# Minibinder replacements against an Okeania ASCH domain-containing protein

The target is an ASCH domain-containing protein from unclassified Okeania.

Target sequence: MISKSEIVRQLASNIDVEQLADNNIHIAVMQNPYLNFVLDGSKTVESRLSKTRIDPYKKAITGDFILFKQSGGPIVAIAKIVNCWYYENLDYTDILWLKAKFNSLVLGSDDYWKKKHSAKYASFFLLSAVTKIQPIVIHKSDGRAWVVL

Starting binder: VSYQEIAEILDIALKAVLKAIREIEDNPEAKESEEYKQAYEELKKIAAILIPLLQKMNKKVFKEQQ

Computed backbone of the complex, before any changes:
Amino acid sequence: MISKSEIVRQLASNIDVEQLADNNIHIAVMQNPYLNFVLDGSKTVESRLSKTRIDPYKKAITGDFILFKQSGGPIVAIAKIVNCWYYENLDYTDILWLKAKFNSLVLGSDDYWKKKHSAKYASFFLLSAVTKIQPIVIHKSDGRAWVVL
Amino acid sequence: VSYQEIAEILDIALKAVLKAIREIEDNPEAKESEEYKQAYEELKKIAAILIPLLQKMNKKVFKEQQ
Repeated sequence: MISKSEIVRQLASNIDVEQLADNNIHIAVMQNPYLNFVLDGSKTVESRLSKTRIDPYKKAITGDFILFKQSGGPIVAIAKIVNCWYYENLDYTDILWLKAKFNSLVLGSDDYWKKKHSAKYASFFLLSAVTKIQPIVIHKSDGRAWVVL
Repeated sequence: VSYQEIAEILDIALKAVLKAIREIEDNPEAKESEEYKQAYEELKKIAAILIPLLQKMNKKVFKEQQ
């Protein structure tokens, strides 16, 4: 079980945690190179595409926060969601259109988009400037790539 | 004319091209026609031109929102 209160307590040494009081906090599990792109500021839109309706689809709003967790590692950064876009009932031509709309900031490879060609749901989040934080180790017993706290 | 207005025009164009591609794909009799085969290939080329152009313009639109 991931403790929201423990995460917020550890965040207090890095940020003013009163900013978090009214909004959801999300954990996004990231793999490289995409985590590095978020950390260096080149990737300013986070994307999640899926065949089924799963988190984060329609679970985040502007003002919510994303904690970026290294796959197999700690939470290393936080950003605020500045805007959200949600799409459903997608076909492959919609995926091409989404790539054209977002990929300059998503920085997905051609292989990333090929692997997502049959997705039916998409979520895109415009990020504020990412703040690197002291790593937060959490005990995560499941394989979920996105957690709503 | 703003970057958003240009992006909206290019978005309409790309959506129209993609719709035409899908309509040819969904009509087996159209795919038996040499004229439709040629149109299909040209539409894919147009989409390939529009996608990177729209990516560039959308990048500018996103910068304006930050």

All structures and binding effects here are computed predictions, and none has been tested by experiment.

## 1. Candidate p.Arg22Gln

The p.Arg22Gln variant is predicted to keep about the binding strength of the template, which is the starting binder. Arg22, in the binder's first helix, forms a salt bridge with target Asp91 and rests against target Thr93. Neutral glutamine keeps only the Thr93 contact. Binder Lys19 takes over the bridge to Asp91 and binder Asp11 pairs with target Lys101, which may offset this loss and that of binder Glu25's hold on target Tyr92. The template stays.

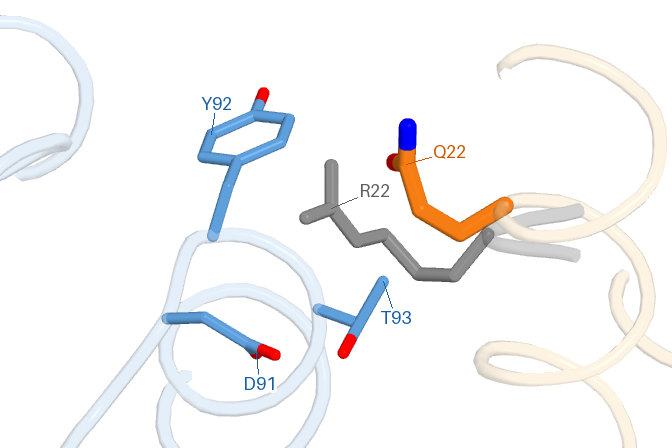
The p.Arg22Gln site, with the old side chain in gray, the new one in orange, and target Asp91, Tyr92 and Thr93 in blue. Here and below, any dashes link polar atoms that lie close in one sampled model; a bond that most other predictions lack is treated as absent in the text.

## 2. Candidate p.Arg22Gln + p.Ile51His + p.Asn58Phe

Predicted outcome of p.Arg22Gln + p.Ile51His + p.Asn58Phe: strong destabilization of the complex. In the template's third helix, Ile51 lies against target Ala100, and Asn58 hydrogen-bonds to the backbone of target Ala100 and Lys101. The variant has no reliable placement on the target, so its contacts cannot be read. Gln22 is tolerated alone, which points toward the other replacements or the combination. None is kept.

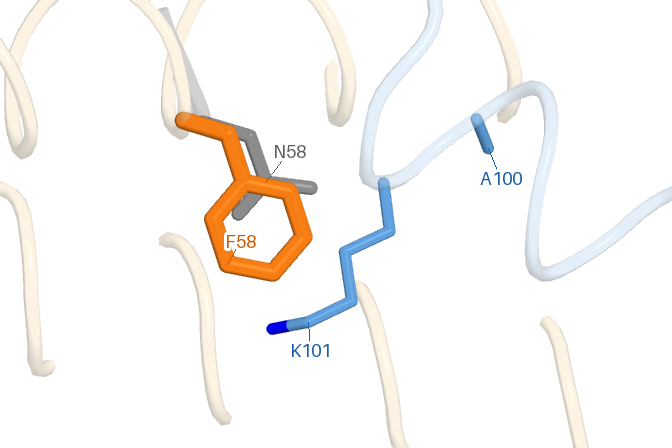
The p.Asn58Phe replacement laid onto the template's pose, beside target Ala100 and Lys101.

## 3. Candidate p.Leu54Lys + p.Gln66Leu

Introducing p.Leu54Lys + p.Gln66Leu brings a steep decline in predicted binding. Binder Leu54 makes a nonpolar contact with target Ala100, while the terminal Gln66 only grazes target Thr44 and Leu126. The model finds no convincing arrangement for this complex. A positive charge at 54 could be unwelcome so near target Lys101, though the replacements are not tested apart. The template is unchanged.

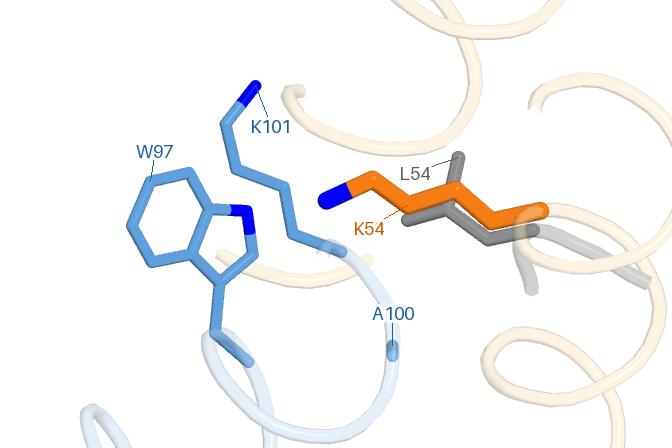
The p.Leu54Lys replacement superimposed on the template's pose, with target Trp97, Ala100 and Lys101.

## 4. Candidate p.Asp11Gln + p.Arg22Gly + p.Gln55Val

In the p.Asp11Gln + p.Arg22Gly + p.Gln55Val variant, predicted recognition of the target is poorer. All three original residues make polar links to the target: Asp11 to Trp97, Arg22 to Asp91, and Gln55 to the backbone of Lys99. Glycine and valine cannot make such side-chain bonds, and both suit a helix less well. The variant's docking is too uncertain to show which change matters, and it is set aside.

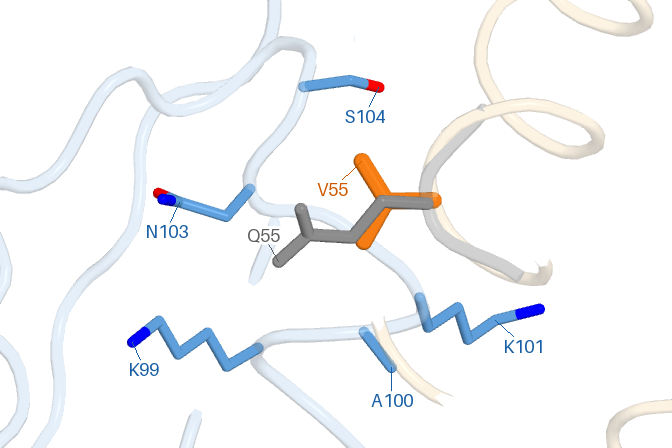
The p.Gln55Val replacement laid onto the template's pose, near target Lys99, Ala100, Lys101, Asn103 and Ser104.

## 5. Candidate p.Arg22Ser + p.Lys59Leu

Change: p.Arg22Ser + p.Lys59Leu. Expected effect on the binder's hold: much looser. Serine is probably too short to reach target Asp91 and Thr93 as Arg22 does. In the third helix, binder Lys59 lies against target Ser104, a polar neighbor with little to offer leucine. Either change could contribute, but no dependable bound structure emerges to check this. The template stays.

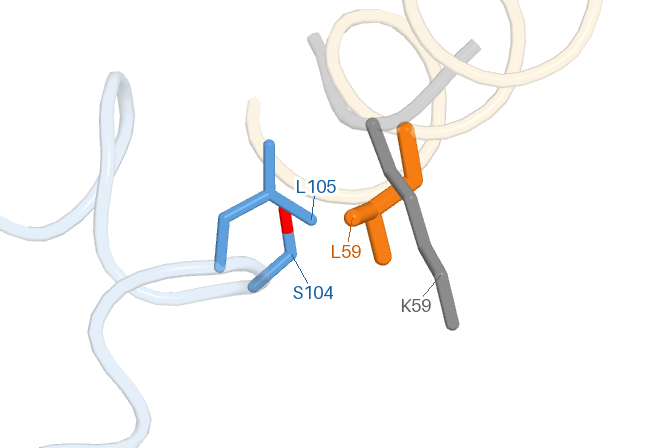
The p.Lys59Leu replacement superimposed on the template's pose, beside target Ser104 and Leu105.

## 6. Candidate p.Asn58Phe

In this model, p.Asn58Phe appears to leave the binder far better at binding the target. Asn58's hydrogen bonds to the backbone of target Ala100 and Lys101 disappear, and the new ring lies against Lys101. Binder Leu54 and Asp11 also close in on that lysine, Asp11 with a salt bridge. Lysine has a long hydrocarbon stem, and covering it while pairing its charged tip plausibly outweighs the lost bonds.

This candidate becomes the template. It also suggests that the loss in candidate 2 comes from His51 or the combination.

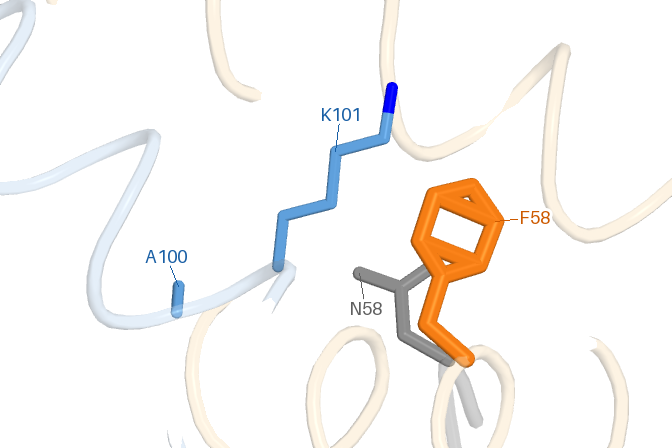
The p.Asn58Phe replacement beside target Ala100 and Lys101.

## 7. Candidate p.Arg22Asp

The interaction made by the p.Arg22Asp variant is predicted to lose much of the template's strength. Binder Arg22 now lies along target Asp91, Tyr92 and Thr93, and with aspartate in its place no trustworthy complex emerges. Since neutral glutamine is tolerated in the starting binder, losing the positive charge seems an insufficient explanation. A short acidic side chain facing Asp91 more likely adds repulsion and gives up reach. Arg22 stays.

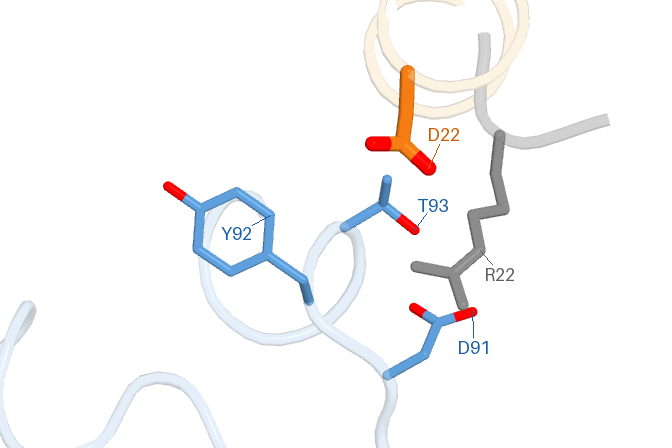
The p.Arg22Asp replacement with target Asp91, Tyr92 and Thr93.

## 8. Candidate p.Glu8Asp + p.Asp11Gly

Modelled outcome of p.Glu8Asp + p.Asp11Gly: a greatly destabilized complex. Binder position 8 has no lasting target contact with either residue. Asp11, however, touches target Trp97 and Lys101, hydrogen-bonding to the first and forming a salt bridge with the second. Gly11 retains only a backbone hydrogen bond to Trp97, and binder Leu54 also leaves Lys101. Removing Asp11's side chain is the likelier cause, although it is not isolated. Neither replacement is kept.

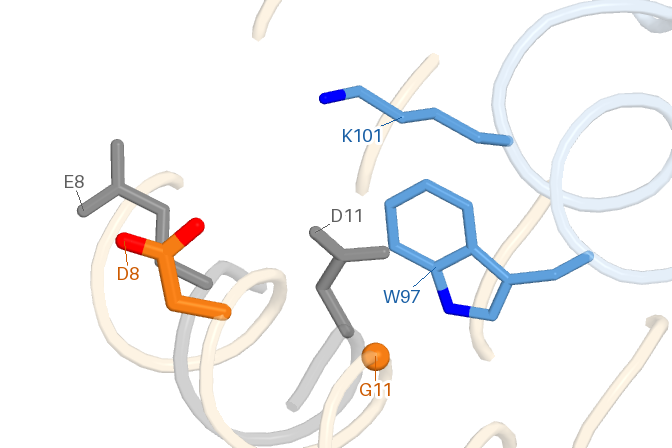
The p.Glu8Asp + p.Asp11Gly replacements, shown with target Trp97 and Lys101.

## 9. Candidate p.Val17Thr + p.Gln65Met

Introducing p.Val17Thr + p.Gln65Met gives an improvement in predicted binding. Binder position 17 stays out of the interface. Gln65, at the end of the third helix, only brushes the target's strands, whereas Met65 settles against Asn83, Trp85 and Leu126 there. Binder Gln66 gains contact with Leu126 as well. Flexible, nonpolar methionine seems suited to this largely hydrophobic patch, though a contribution from Thr17 cannot be excluded. Both replacements enter the template.

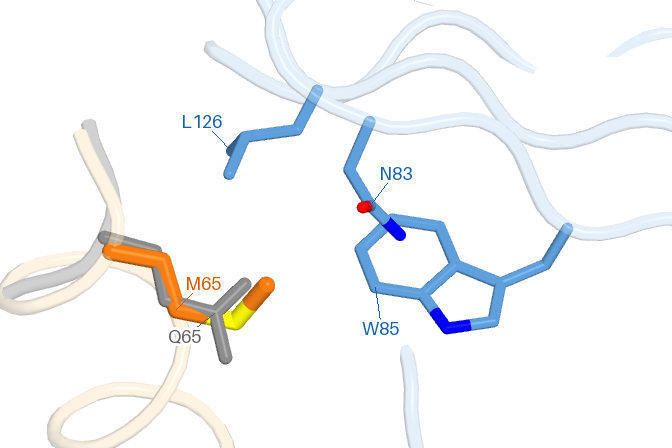
The p.Gln65Met replacement with target Asn83, Trp85 and Leu126.

## 10. Candidate p.Arg22Lys + p.Leu54Phe + p.Phe62Val

In the p.Arg22Lys + p.Leu54Phe + p.Phe62Val variant, modelled recognition of the target is much poorer. Lys22 keeps arginine's charge but loses the bridge to target Asp91 and hardly reaches Thr93. Phe54 retains target Lys101 but loses Ala100. Binder Phe62 spans target Trp85, Lys101, Phe102 and Leu105, while the smaller Val62 meets Leu105 and Leu126, leaving Trp85 and Phe102 to binder Phe58.

Binder Leu18 also parts from Thr93, so both helices seem to sit differently. No single replacement can be blamed, and the template stays.

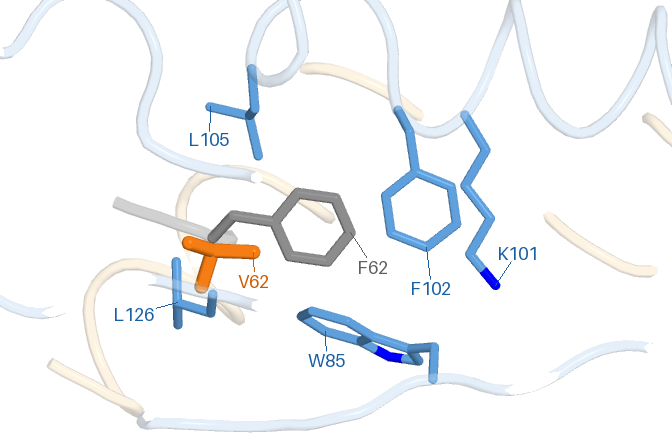
The p.Phe62Val replacement among target Trp85, Lys101, Phe102, Leu105 and Leu126.

## 11. Candidate p.Glu25Leu + p.Phe58Leu

Change: p.Glu25Leu + p.Phe58Leu. Predicted effect on the binder's hold: far looser. Leu25, in the first helix, cannot make Glu25's hydrogen bond to target Tyr92 and finds no other partner. Leu58 still meets target Lys101, but binder Asp11, Leu18 and Leu54 all lose some packing. Leucine may fill the space at 58 less well than a broad ring, though the change at 25 confounds the comparison. Both are dropped.

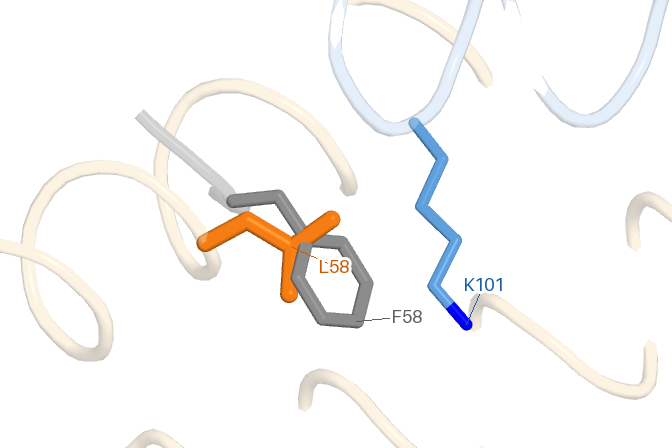
The p.Phe58Leu replacement beside target Lys101.

## 12. Candidate p.Lys15Tyr + p.Glu25Ile + p.Phe62Val

In this model, p.Lys15Tyr + p.Glu25Ile + p.Phe62Val appears to leave the binder much worse at binding the target. Tyr15 preserves Lys15's contact with target Trp97 and adds a hydrogen bond to target Asp94. Ile25 loses the bond to target Tyr92, and Val62 again meets target Leu105 and Leu126. Binder Leu18 comes away from target Thr93, and binder Leu54 and Gln55 lose packing against target Ala100. The new hydrogen bond evidently does not rescue the combination, and the template is retained.

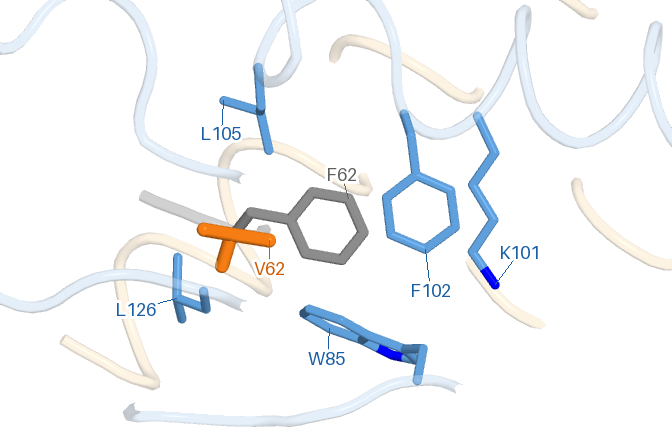
The p.Phe62Val replacement with target Trp85, Lys101, Phe102, Leu105 and Leu126.

## 13. Candidate p.Ile51Ser + p.Lys56Glu + p.Phe62Val

The interaction made by the p.Ile51Ser + p.Lys56Glu + p.Phe62Val variant gains predicted strength over the template. Ser51 all but releases target Ala100, and position 56 makes no steady contact before or after. Val62 meets target Leu105 and Leu126, and this time keeps Trp85 too. Binder Phe58 extends onto target Trp85 and Phe102, and binder Gln55 reaches target Ser104.

Valine may make room for the ring at 58, but that shift also occurs in candidates 10 and 12, so it cannot alone explain the gain. Here the binder keeps Leu18 against target Thr93, while Glu25's bond to target Tyr92 proves dispensable. All three replacements join the template, with the credit unassigned.

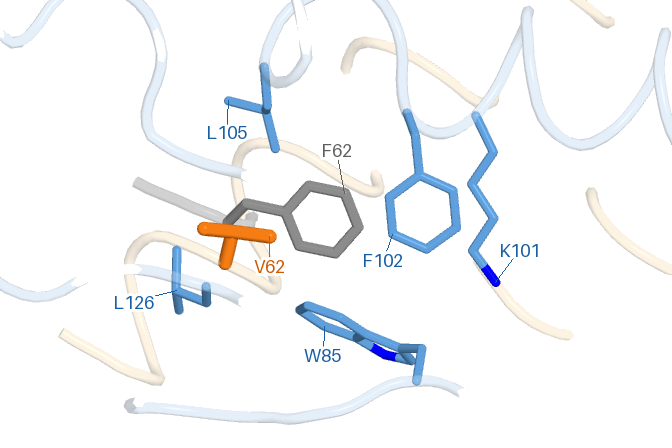
The p.Phe62Val replacement shown with target Trp85, Lys101, Phe102, Leu105 and Leu126.

## 14. Candidate p.Ala48Gly + p.Leu54Phe + p.Gln55Gly

Computed outcome of p.Ala48Gly + p.Leu54Phe + p.Gln55Gly: a destabilized complex. Binder position 48 stays clear of the target. Where Leu54 touches target Lys101, Phe54 also reaches Trp97 and Ala100, while Gly55 gives up most of Gln55's contact with target Ser104. Binder Arg22 and Glu25 regain their polar links, but Asp11 loses its packing and salt bridge with Lys101. The larger ring may disturb that pairing, and the glycines may weaken the third helix. The template stays.

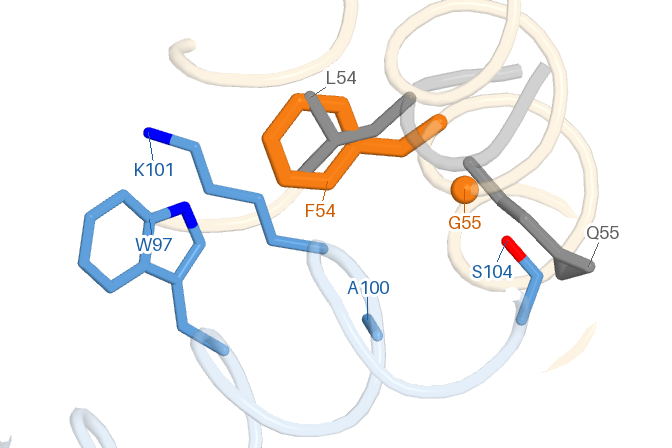
The p.Leu54Phe + p.Gln55Gly replacements with target Trp97, Ala100, Lys101 and Ser104.

## 15. Candidate p.Leu54Phe

Introducing p.Leu54Phe alone produces a sharp decline in expected binding. The ring contacts only target Lys101, as leucine does. Meanwhile, binder Leu14, Arg22 and Gln55 lose their packing against target Trp97, Thr93 and Ser104, respectively. New polar links, including binder Lys15 to target Asp94, do not compensate. The Asp11 salt bridge survives here, so the more general problem is probably excess bulk that unsettles neighboring contacts. Leu54 stays.

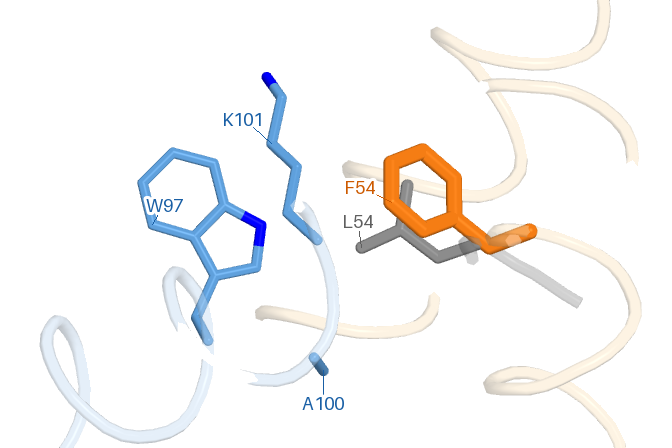
The p.Leu54Phe replacement beside target Trp97, Ala100 and Lys101.

## 16. Candidate p.Asp11Gly + p.Leu18Phe

In the p.Asp11Gly + p.Leu18Phe variant, computed recognition of the target is poorer. Phe18 covers the same target residues as Leu18, namely Thr93, Leu96 and Trp97, so the ring finds no new partner. Gly11 loses all of Asp11's contacts with target Trp97 and Lys101. As in candidate 8, the missing aspartate is the probable cause, though again it is not tested alone. The template is unchanged.

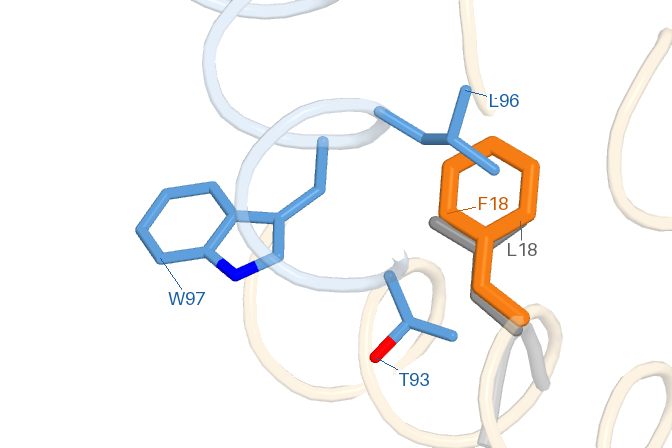
The p.Leu18Phe replacement with target Thr93, Leu96 and Trp97.

## 17. Candidate p.Leu54Phe + p.Gln55Gly + p.Met57Gln

Change: p.Leu54Phe + p.Gln55Gly + p.Met57Gln. Modelled effect on the binder's hold: looser. Neither residue at binder position 57 engages the target. As in candidate 14, Phe54 spreads across target Trp97, Ala100 and Lys101, Gly55 only skims the surface, and binder Asp11 loses Lys101. Both candidates with Gly55 suffer less than Phe54 alone, suggesting that a smaller neighbor partly accommodates the ring. The template stays.

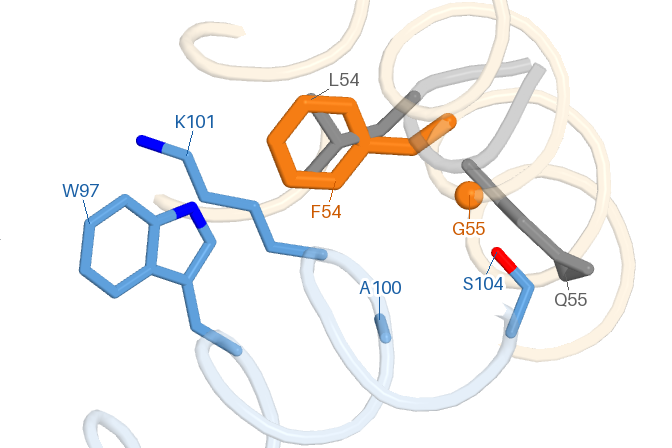
The p.Leu54Phe + p.Gln55Gly replacements near target Trp97, Ala100, Lys101 and Ser104.

## What the predictions favor for this target

The best design is candidate 13, predicted to bind far better than the starting binder, with a confidently modelled interface. It carries p.Val17Thr + p.Ile51Ser + p.Lys56Glu + p.Asn58Phe + p.Phe62Val + p.Gln65Met.

Final binder: VSYQEIAEILDIALKATLKAIREIEDNPEAKESEEYKQAYEELKKIAAILSPLLQEMFKKVVKEMQ

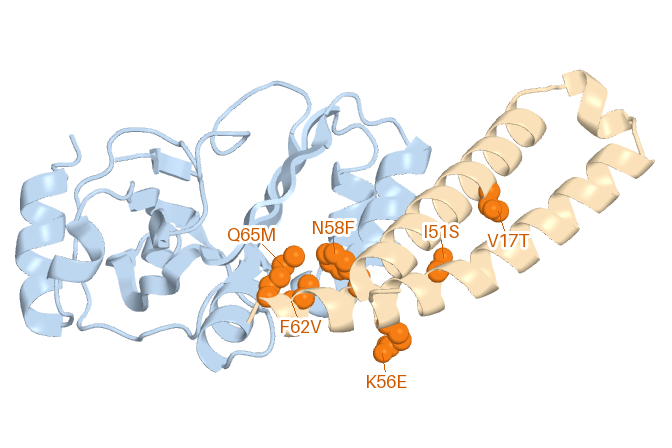
The whole final complex, with the target in pale blue, the binder in pale orange, and side chains that differ from the start as orange spheres.

On the binder's first helix, the predictions favor Leu14, Lys15 and Leu18 gathered around target Trp97, with Asp11 linking that tryptophan to target Lys101. Position 22 appears to suit a long polar side chain that reaches target Thr93, such as arginine or glutamine.

On the third helix, they favor an aromatic ring at 58, the only replacement shown to help on its own. In the final design it covers target Trp85, Lys101, Phe102 and Leu105. Leucine suits 54, beside Lys101, and Gln55 rests against target Ser104. Nonpolar residues at 62 and 65 cover target Trp85 and Leu126, with valine and methionine each favored as part of a combination.

The clearest things to avoid are aspartate at 22 and phenylalanine at 54. On evidence from combined replacements only, the predictions also disfavor glycine at 11, very small residues at 22, lysine at 54 and leucine at 58. Overall, they favor well-fitted nonpolar packing with the Asp11 links preserved, over extra bulk or added hydrogen bonds at the edge of the site.